# A helical minibinder against a DUF3168 domain-containing protein

The starting design was a 76-residue minibinder that rested its first and third helices against a DUF3168 domain-containing protein from Eubacteriales.

Target sequence: MLSVWNKVNKRMMQKLKTDPDAPYPKLYLTSTDLSGAPTQLPCLYIKSLGEPTTGRDFQNTQCYITSTIELHAYSAASPNGSQTEARKIMDAAGDVMLGMGYELIAGPYPDNREYFRIIARFRRIVGDGDEL

Starting binder sequence: DLVYKAMREKFSFYRRLQKSKNKNEAERVFKEFVETLEKILKKVEETSDDKEDRRYIKELIENGKKFFEKRLEKLN

Modelled complex:
């Protein structure tokens, strides 16, 4: 089955945290469902909303999926964090998604609680063999 | 919120620039982006005391120019 979820997670970790010039080496990245506030801040939660099959070509030799990714960028309440920190994380994460050929389909918008949170959704139609 | 509008405009711009087919189209896309962000920046300067909002929008314009210049290198 065609799936890109693991590739998205790896690229996000690479570009935001582990590459030598990554902007957020201390960022907590998770793709595991959060049952509440993240355990570490600042955080980027990378949530797959699904990868349903979108179609196959006439000869059944190519499969397409629609991959939808919801990003949640978190920062601690003042003074330990800020709305600006959450915005900058979302900005950088969005750039990574655009580099993988995704398109913004919702947000970014704030959804603040006792911490700052920003949410956005990105979508791409991906064929078998497409590069991310 | 004007800052989130600016971020949405940046993501739209990056996507439109990636889809551009020639230098003339890319230049038009970039010009529209800058004009839009400068209008947003003026509104932010009139309505907000937050220096970080102004700095962020200025950074979006500068980073957009770098992205635009890299895209031009790939177009004929």
């Amino acid at each position: 089955m065609l799936s890109v979820w693991n590739k998205v997670n790896k690229r996000m970790m690479q570009k935001l945290k582990t590459d030598p010039d990554a902007p957020y080496p201390k960022l907590y990245l998770t793709s595991t469902d959060l049952s509440g506030a993240p355990t570490q801040l600042p955080c980027l939660y990378i949530k797959s909303l699904g990868e349903p099959t979108t179609g196959r070509d006439f000869q059944n030799t190519q499969c397409y999926i629609t991959s939808t990714i919801e990003l949640h960028a978190y920062s601690a309440a003042s003074p330990n964090g800020s709305q600006t920190e959450a915005r900058k994380i979302m900005d950088a994460a969005g750039d990574v998604m655009l580099g993988m050929g995704y398109e913004l389909i919702a947000g970014p918008y704030p959804d603040n609680r006792e911490y700052f949170r920003i949410i956005a959704r990105f979508r791409r139609i991906v064929g078998d063999g497409d590069e991310l | 919120d004007l800052v989130y509008k600016a971020m949405r405009e940046k993501f739209s711009f990056y996507r439109r620039l990636q889809k551009s087919k020639n230098k003339n189209e890319a230049e038009r896309v970039f010009k529209e982006f800058v004009e839009t962000l400068e209008k947003i920046l003026k509104k932010v300067e009139e309505t907000s005391d937050d220096k970080e909002d102004r700095r962020y929008i200025k950074e979006l314009i500068e980073n957009g120019k770098k992205f635009f210049e890299k895209r031009l290198e790939k177009l004929n």

In helix 1, the binder's Tyr4, Met7 and Phe11 covered a largely nonpolar target surface that included Leu98, Leu104, Pro108, Pro110 and Ile118. Binder Lys10 paired with Asp91 and Asp95 on a target helix. From helix 3, Asp53 formed a salt bridge with target Arg87, and Tyr56 hydrogen-bonded to target Asp91.

All structures and binding outcomes were computational predictions, and none was measured. Each mutant was built from and compared with the baseline, the best design up to that point.

## Phenylalanine 11 to arginine and aspartate 53 to glutamine

Predicted binding was greatly reduced, and no reliable pose emerged. Phe11 had sat among the target's Gly94, Leu98, Leu104, Pro108 and Phe122, a greasy setting ill suited to a charge. Glutamine also removed the charge that paired with target Arg87, so the causes could not be separated.

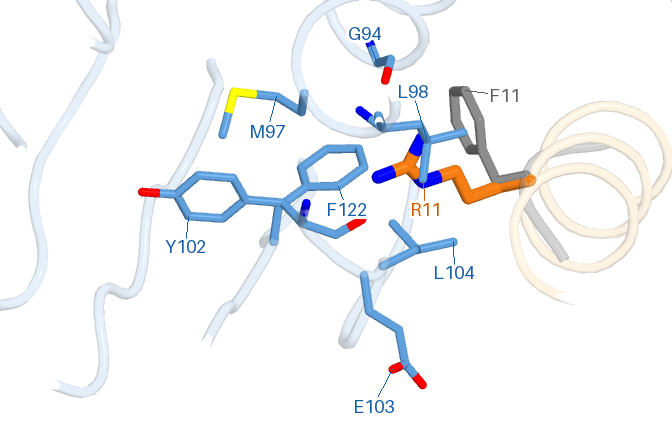
Phenylalanine 11 to arginine, overlaid on the earlier pose near target Leu98, Leu104 and Phe122, with the old side chain gray, the new one orange and target residues blue. Only one of the repeated predictions is pictured each time, with dashes for its possible hydrogen bonds; the text goes by what most predictions agree on, which may be fewer bonds.

## Arginine 15 to tyrosine

This mutation improved predicted binding and entered the baseline. In helix 1, arginine had touched only target Glu103, whereas tyrosine also reached Leu98 and Tyr102. Its ring probably extended the nonpolar contact area. An unfavorable approach between binder Arg55 and target Lys88 also disappeared.

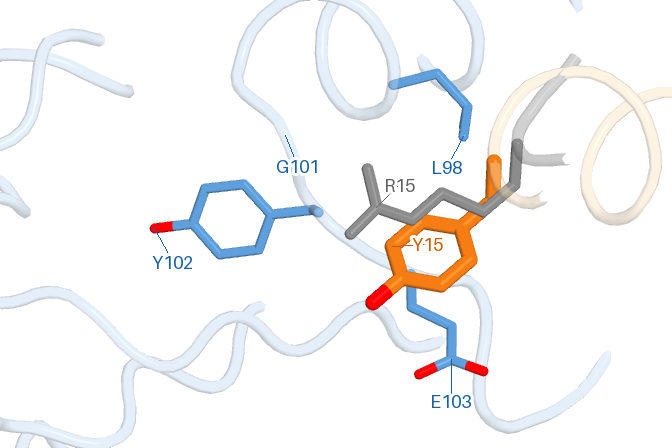
Arginine 15 to tyrosine, with target Leu98, Tyr102 and Glu103.

## Tyrosine 4 to phenylalanine, methionine 7 to glutamine, phenylalanine 11 to tyrosine and tyrosine 14 to glutamate

The mutant scored far below the baseline. Phe4 lost the hydrogen bond to target Gln83, while Gln7 and Tyr11 gained bonds to the target backbone. Those gains may not have repaid the cost of burying polar groups, and Glu14 brought a negative charge close to target Asp95.

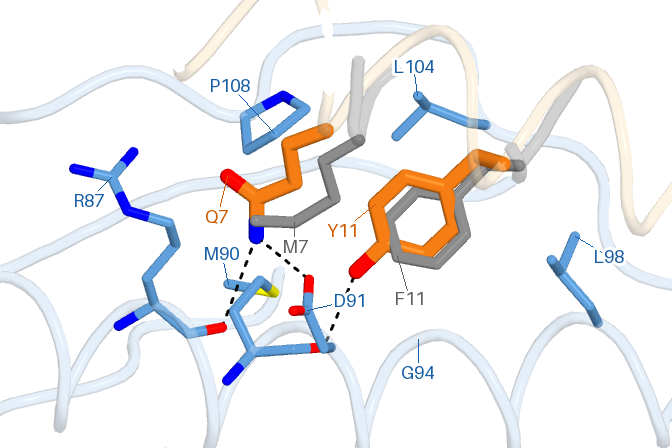
Phenylalanine 11 to tyrosine and methionine 7 to glutamine, with target Arg87, Met90 and Asp91.

## Tyrosine 4 to leucine and glutamine 18 to glutamate

The predicted effect was positive, and both mutations were carried forward. Leucine gave up the bond to target Gln83 but added Arg87 and Tyr109 to its contacts with Pro108, Pro110 and Ile118, a plausible fit for a nonpolar side chain. Glu18 lost glutamine's faint contact with target Leu98, and binder Asp1 gained a salt bridge to target Arg87.

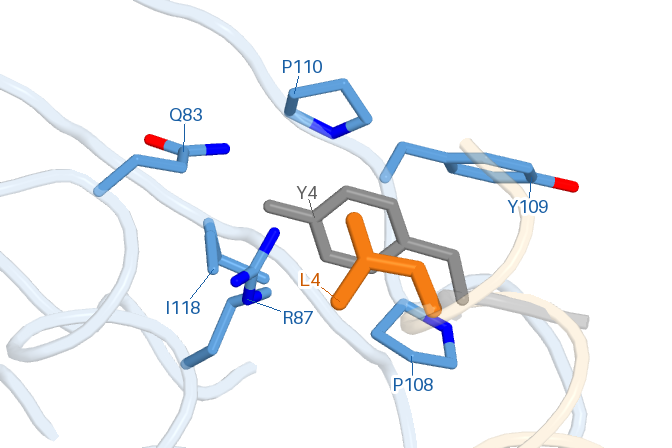
Tyrosine 4 to leucine, with target Arg87, Pro108, Tyr109 and Pro110.

## Leucine 4 to tyrosine

This reversal was predicted to destabilize the complex, so leucine stayed. Tyrosine recovered the hydrogen bond to target Gln83 but lost contact with Tyr109, and the binder's Asp1 salt bridge vanished. In this background, leucine's fit appeared to outweigh that bond.

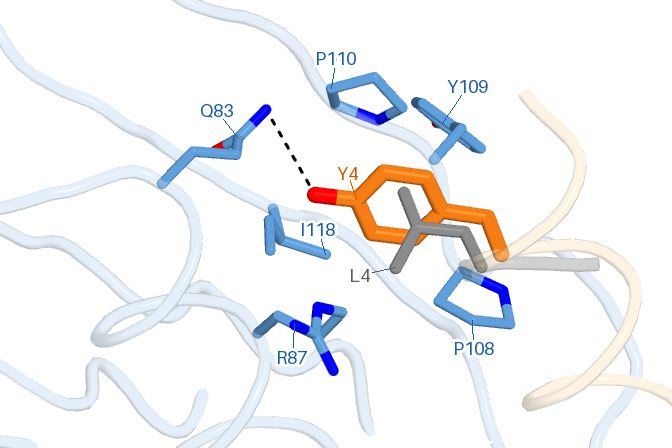
Leucine 4 to tyrosine, with target Gln83, Tyr109 and Ile118.

## Leucine 4 to tyrosine, glutamate 18 to glutamine, tyrosine 56 to phenylalanine and asparagine 63 to lysine

Predicted binding improved, and all four mutations entered the baseline. In helix 3, Lys63 bridged to target Asp91 and Asp95, where asparagine had made no stable contact. Phe56 left target Asp91 to lie against Arg87 and Lys88, whose long aliphatic stems can accommodate a ring. Tyr4 now hydrogen-bonded to target Arg87, and Gln18 to the backbone of target Leu98. Since Tyr4 alone had been unfavorable, the gain probably depended on its companions.

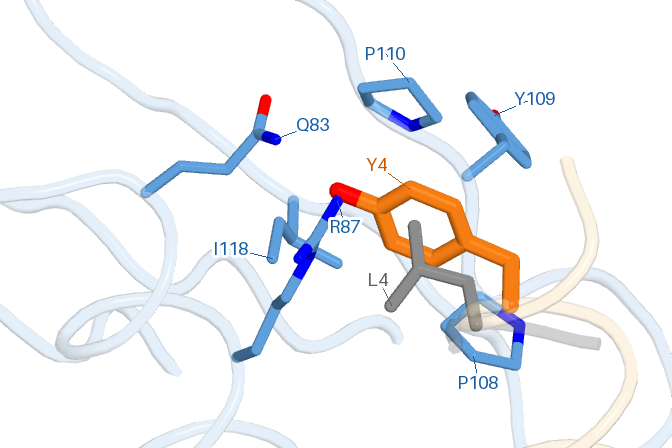
Leucine 4 to tyrosine, with target Arg87, Pro108 and Pro110.

## Tyrosine 14 to phenylalanine, phenylalanine 56 to alanine, lysine 63 to phenylalanine and phenylalanine 67 to tryptophan

The combination was predicted to be severely damaging. Phe14 kept tyrosine's contacts, but Ala56 only grazed target Arg87, Phe63 forfeited both salt bridges, and Trp67 hardly reached target Asp95. Helix 3 thus lost much of its hold, a likely cause of the decline.

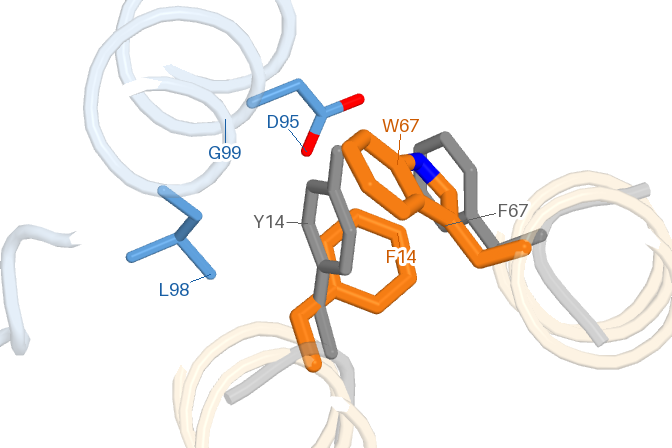
Tyrosine 14 to phenylalanine and phenylalanine 67 to tryptophan, with target Asp95 and Leu98.

## Phenylalanine 11 to arginine, glutamate 52 to aspartate, phenylalanine 56 to leucine and leucine 60 to glutamine

Predicted binding fell sharply. Arg11 paired with target Asp91 and Asp95 but lost Pro108, as did binder Met7. Asp52 no longer hydrogen-bonded to target Thr84, Leu56 kept phenylalanine's contacts, and Gln60 bonded to target Asp91. The added polar contacts apparently could not replace nonpolar packing.

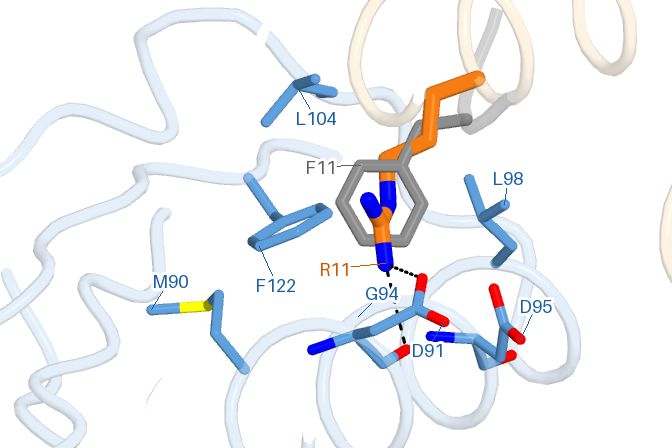
Phenylalanine 11 to arginine, with target Asp91, Asp95 and Leu98.

## Phenylalanine 11 to glutamate and tyrosine 14 to tryptophan

This pair had a negative predicted effect. Glu11 lost target Pro108 and sat close to Asp91 and Asp95, which probably repelled it. Trp14 retained target Leu98 but no longer touched Asp95.

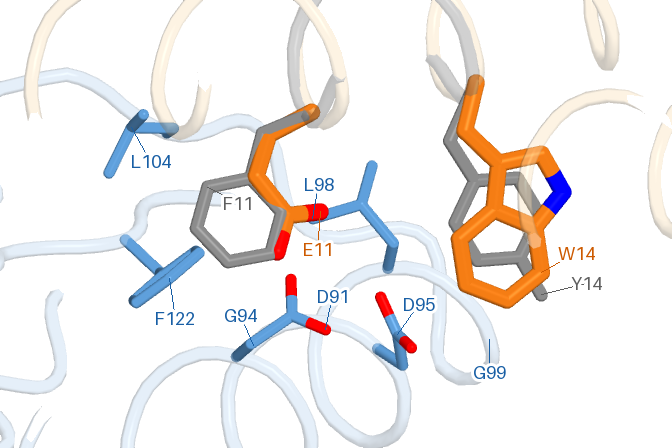
Phenylalanine 11 to glutamate and tyrosine 14 to tryptophan, with target Asp91, Asp95 and Leu98.

## Phenylalanine 11 to leucine, glutamine 18 to glutamate, phenylalanine 56 to aspartate and leucine 60 to arginine

The complex was predicted to be strongly destabilized. The smaller Leu11 missed target Asp91 and Pro108, and Glu18 lost the backbone bond to target Leu98. Asp56 exchanged ring contacts for likely repulsion from target Asp91. A new salt bridge from Arg60 to that aspartate did not rescue the mutant.

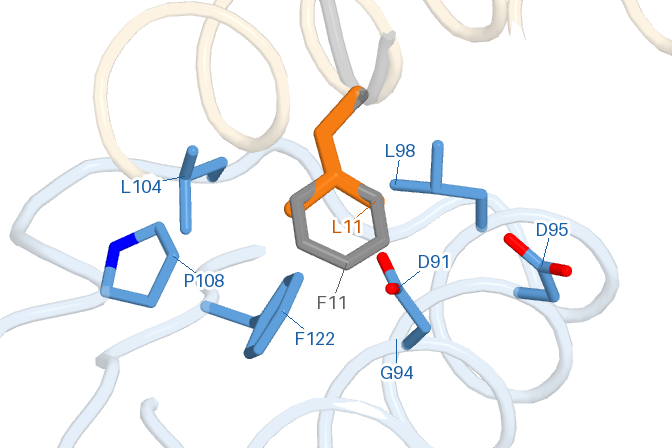
Phenylalanine 11 to leucine, with target Asp91, Leu104 and Pro108.

## Phenylalanine 56 to leucine

Predicted binding was essentially unchanged, and phenylalanine was retained. Leucine stayed against target Arg87, although contact with Lys88 and the bond from binder Glu52 to target Thr84 lapsed. A sizable nonpolar side chain seemed sufficient here.

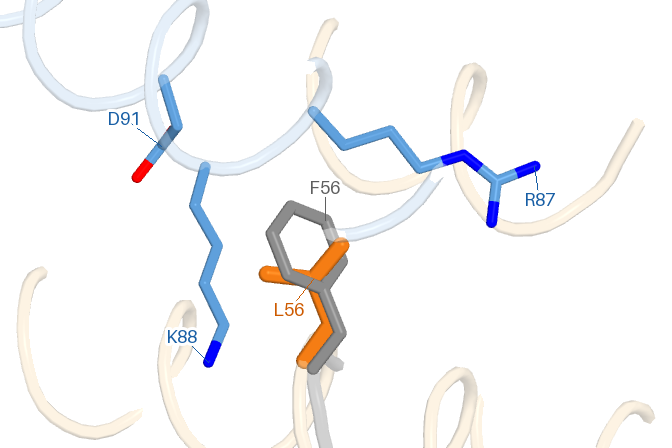
Phenylalanine 56 to leucine, with target Arg87, Lys88 and Asp91.

## Phenylalanine 56 to tyrosine and lysine 63 to histidine

This mutant scored far below the baseline. Tyr56 turned from target Arg87 and Lys88 to hydrogen-bond with Asp91. His63, shorter than lysine and mostly uncharged, lost both salt bridges and made no lasting contact. The result suggested that Phe56, Lys63 or both had supported the earlier gain.

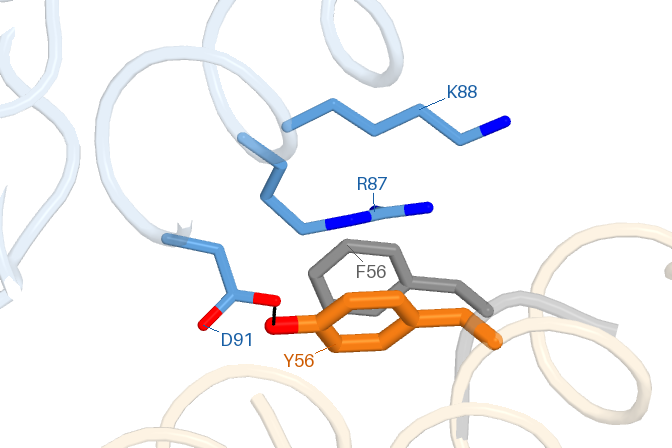
Phenylalanine 56 to tyrosine, with target Arg87, Lys88 and Asp91.

## Aspartate 53 to lysine

The charge reversal was predicted to be tolerated but was not adopted. Lysine merely brushed target Arg87, so aspartate's salt bridge appeared dispensable. By inference, Arg11 was the likelier problem in the first mutant.

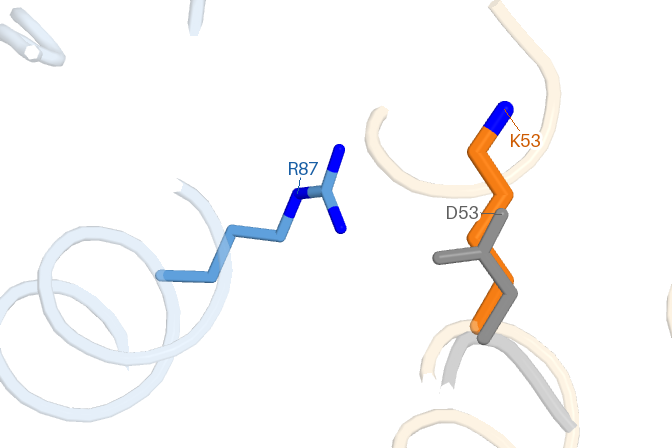
Aspartate 53 to lysine, with target Arg87.

## Valine 3 to tyrosine and phenylalanine 67 to valine

Predicted binding was reduced. Tyr3, like valine, touched only target Arg87, and Val67 lost contact with target Asp95. Binder Tyr4, Met7 and Phe11 each lost an interaction, perhaps because helix 1 shifted.

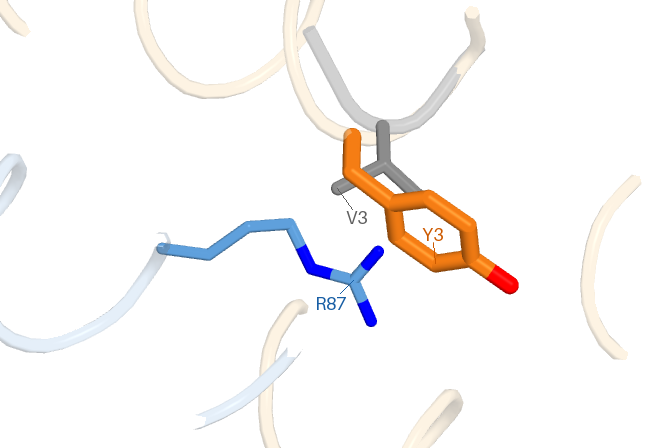
Valine 3 to tyrosine, with target Arg87.

## Phenylalanine 67 to leucine

The mutant scored level with the baseline, which was kept. Leucine lost the ring's contact with target Asp95, suggesting that this contact contributed little.

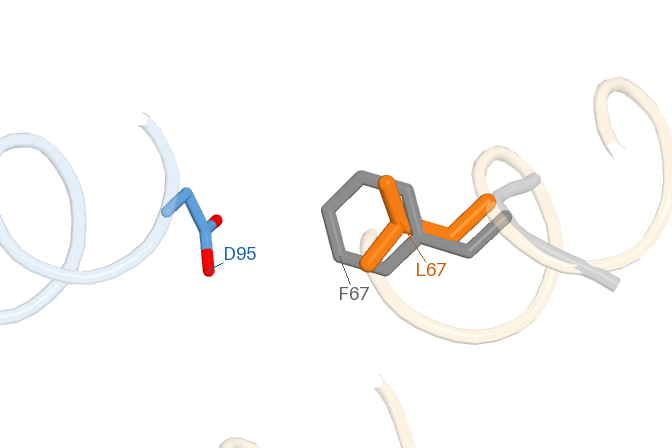
Phenylalanine 67 to leucine, with target Asp95.

## Phenylalanine 13 to serine, lysine 51 to proline, glutamate 52 to aspartate and phenylalanine 67 to leucine

These mutations were predicted to be tolerated, without displacing the baseline. Binder positions 13 and 51 made no stable target contact before or after. The shorter Asp52 lost the hydrogen bond to target Thr84, and Leu67 again missed target Asp95; both interactions appeared peripheral.

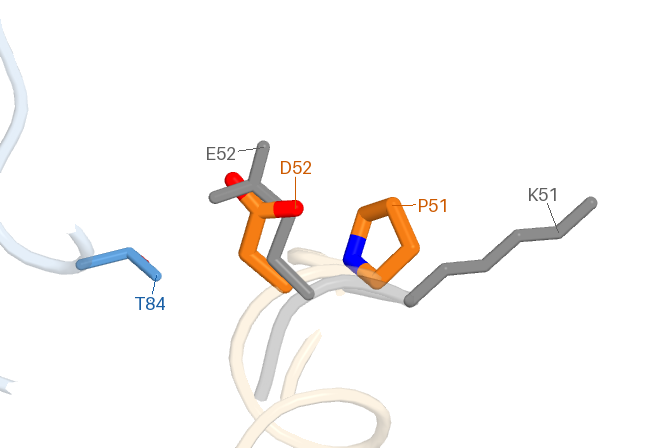
Glutamate 52 to aspartate and lysine 51 to proline, with target Thr84.

## Phenylalanine 56 to histidine and phenylalanine 67 to proline

The predicted effect was strongly negative. His56 kept the contacts with target Arg87 and Lys88, though with a more polar ring. Pro67 lost target Asp95, but so had the tolerated leucine. Proline may instead have distorted helix 3, which the contacts alone could not establish.

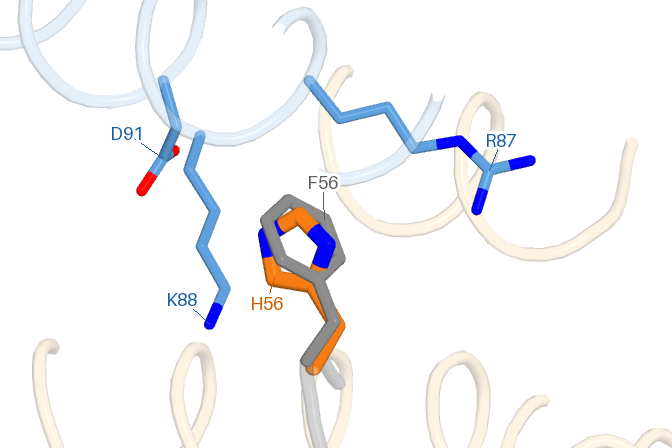
Phenylalanine 56 to histidine, with target Arg87, Lys88 and Asp91.

## Arginine 8 to leucine, lysine 10 to methionine, phenylalanine 11 to histidine and tyrosine 15 to arginine

Together, these helix 1 mutations greatly reduced predicted binding. Leu8 loosened contact with target Leu104 and Gly107, Met10 lost both salt bridges, and His11 placed a polar ring against target Leu98 and Leu104. Arg15 paired with target Glu103 but gave up Leu98 and Tyr102. The losses probably accumulated.

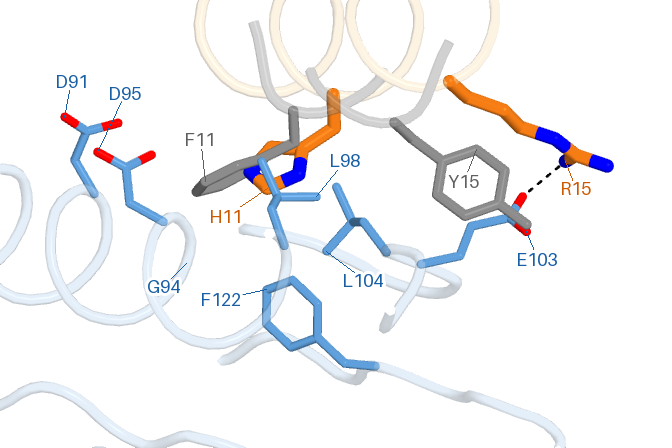
Phenylalanine 11 to histidine and tyrosine 15 to arginine, with target Leu98, Glu103 and Leu104.

## Phenylalanine 11 to aspartate and glutamine 18 to valine

This mutant was predicted to destabilize the complex. Asp11 lost target Gly94 and Pro108 and brought a like charge near Asp91 and Asp95, a probable penalty. Val18 could not reproduce glutamine's hydrogen bond to the backbone of target Leu98.

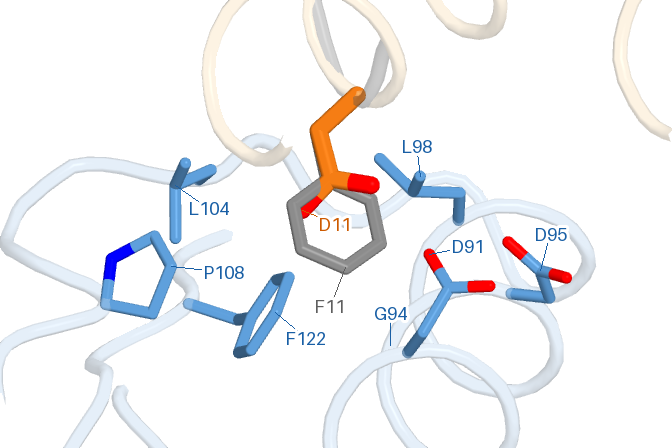
Phenylalanine 11 to aspartate, with target Asp91, Asp95 and Leu104.

## The final design

The best design carried three net mutations: arginine 15 to tyrosine, tyrosine 56 to phenylalanine and asparagine 63 to lysine. Its predicted binding was far better than that of the start, and its interface was modelled with confidence.

Final binder sequence: DLVYKAMREKFSFYYRLQKSKNKNEAERVFKEFVETLEKILKKVEETSDDKEDRRFIKELIEKGKKFFEKRLEKLN

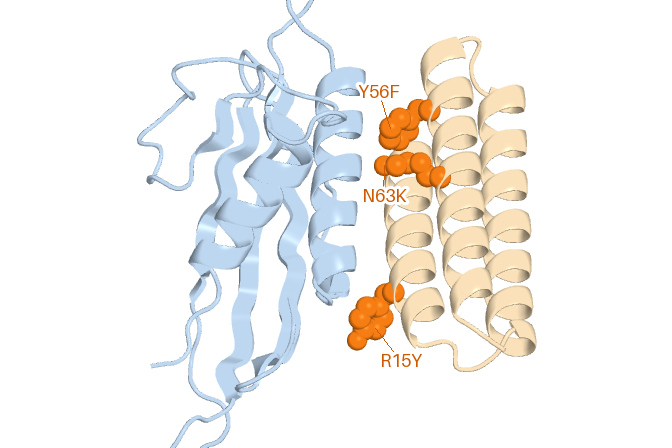
The final complex, with the target pale blue, the binder pale orange and side chains that differ from the start as orange spheres.

## What the predictions favored

The predictions favored a nonpolar face on helix 1, with Met7 and Phe11 covering the target surface around Leu98, Leu104 and Pro108. Every mutant that replaced Phe11 scored lower, although none changed it alone. Tyr15 extended this face toward target Tyr102 and was the only individually tested mutation that improved predicted binding. Position 4 accommodated leucine or tyrosine beside the target prolines, depending on the background.

Along the target helix, the favored arrangement placed binder Lys10 and Lys63 opposite Asp91 and Asp95, and phenylalanine or leucine at binder position 56 against Arg87. Binder positions 13 and 51 to 53 tolerated change, and position 67 accepted leucine.

The results argued against acidic side chains near target Asp91 and Asp95, removal of the lysines facing them, and proline at binder position 67, though each came with other mutations. Above all, the predictions disfavored trading the binder's central nonpolar contacts for extra hydrogen bonds or salt bridges.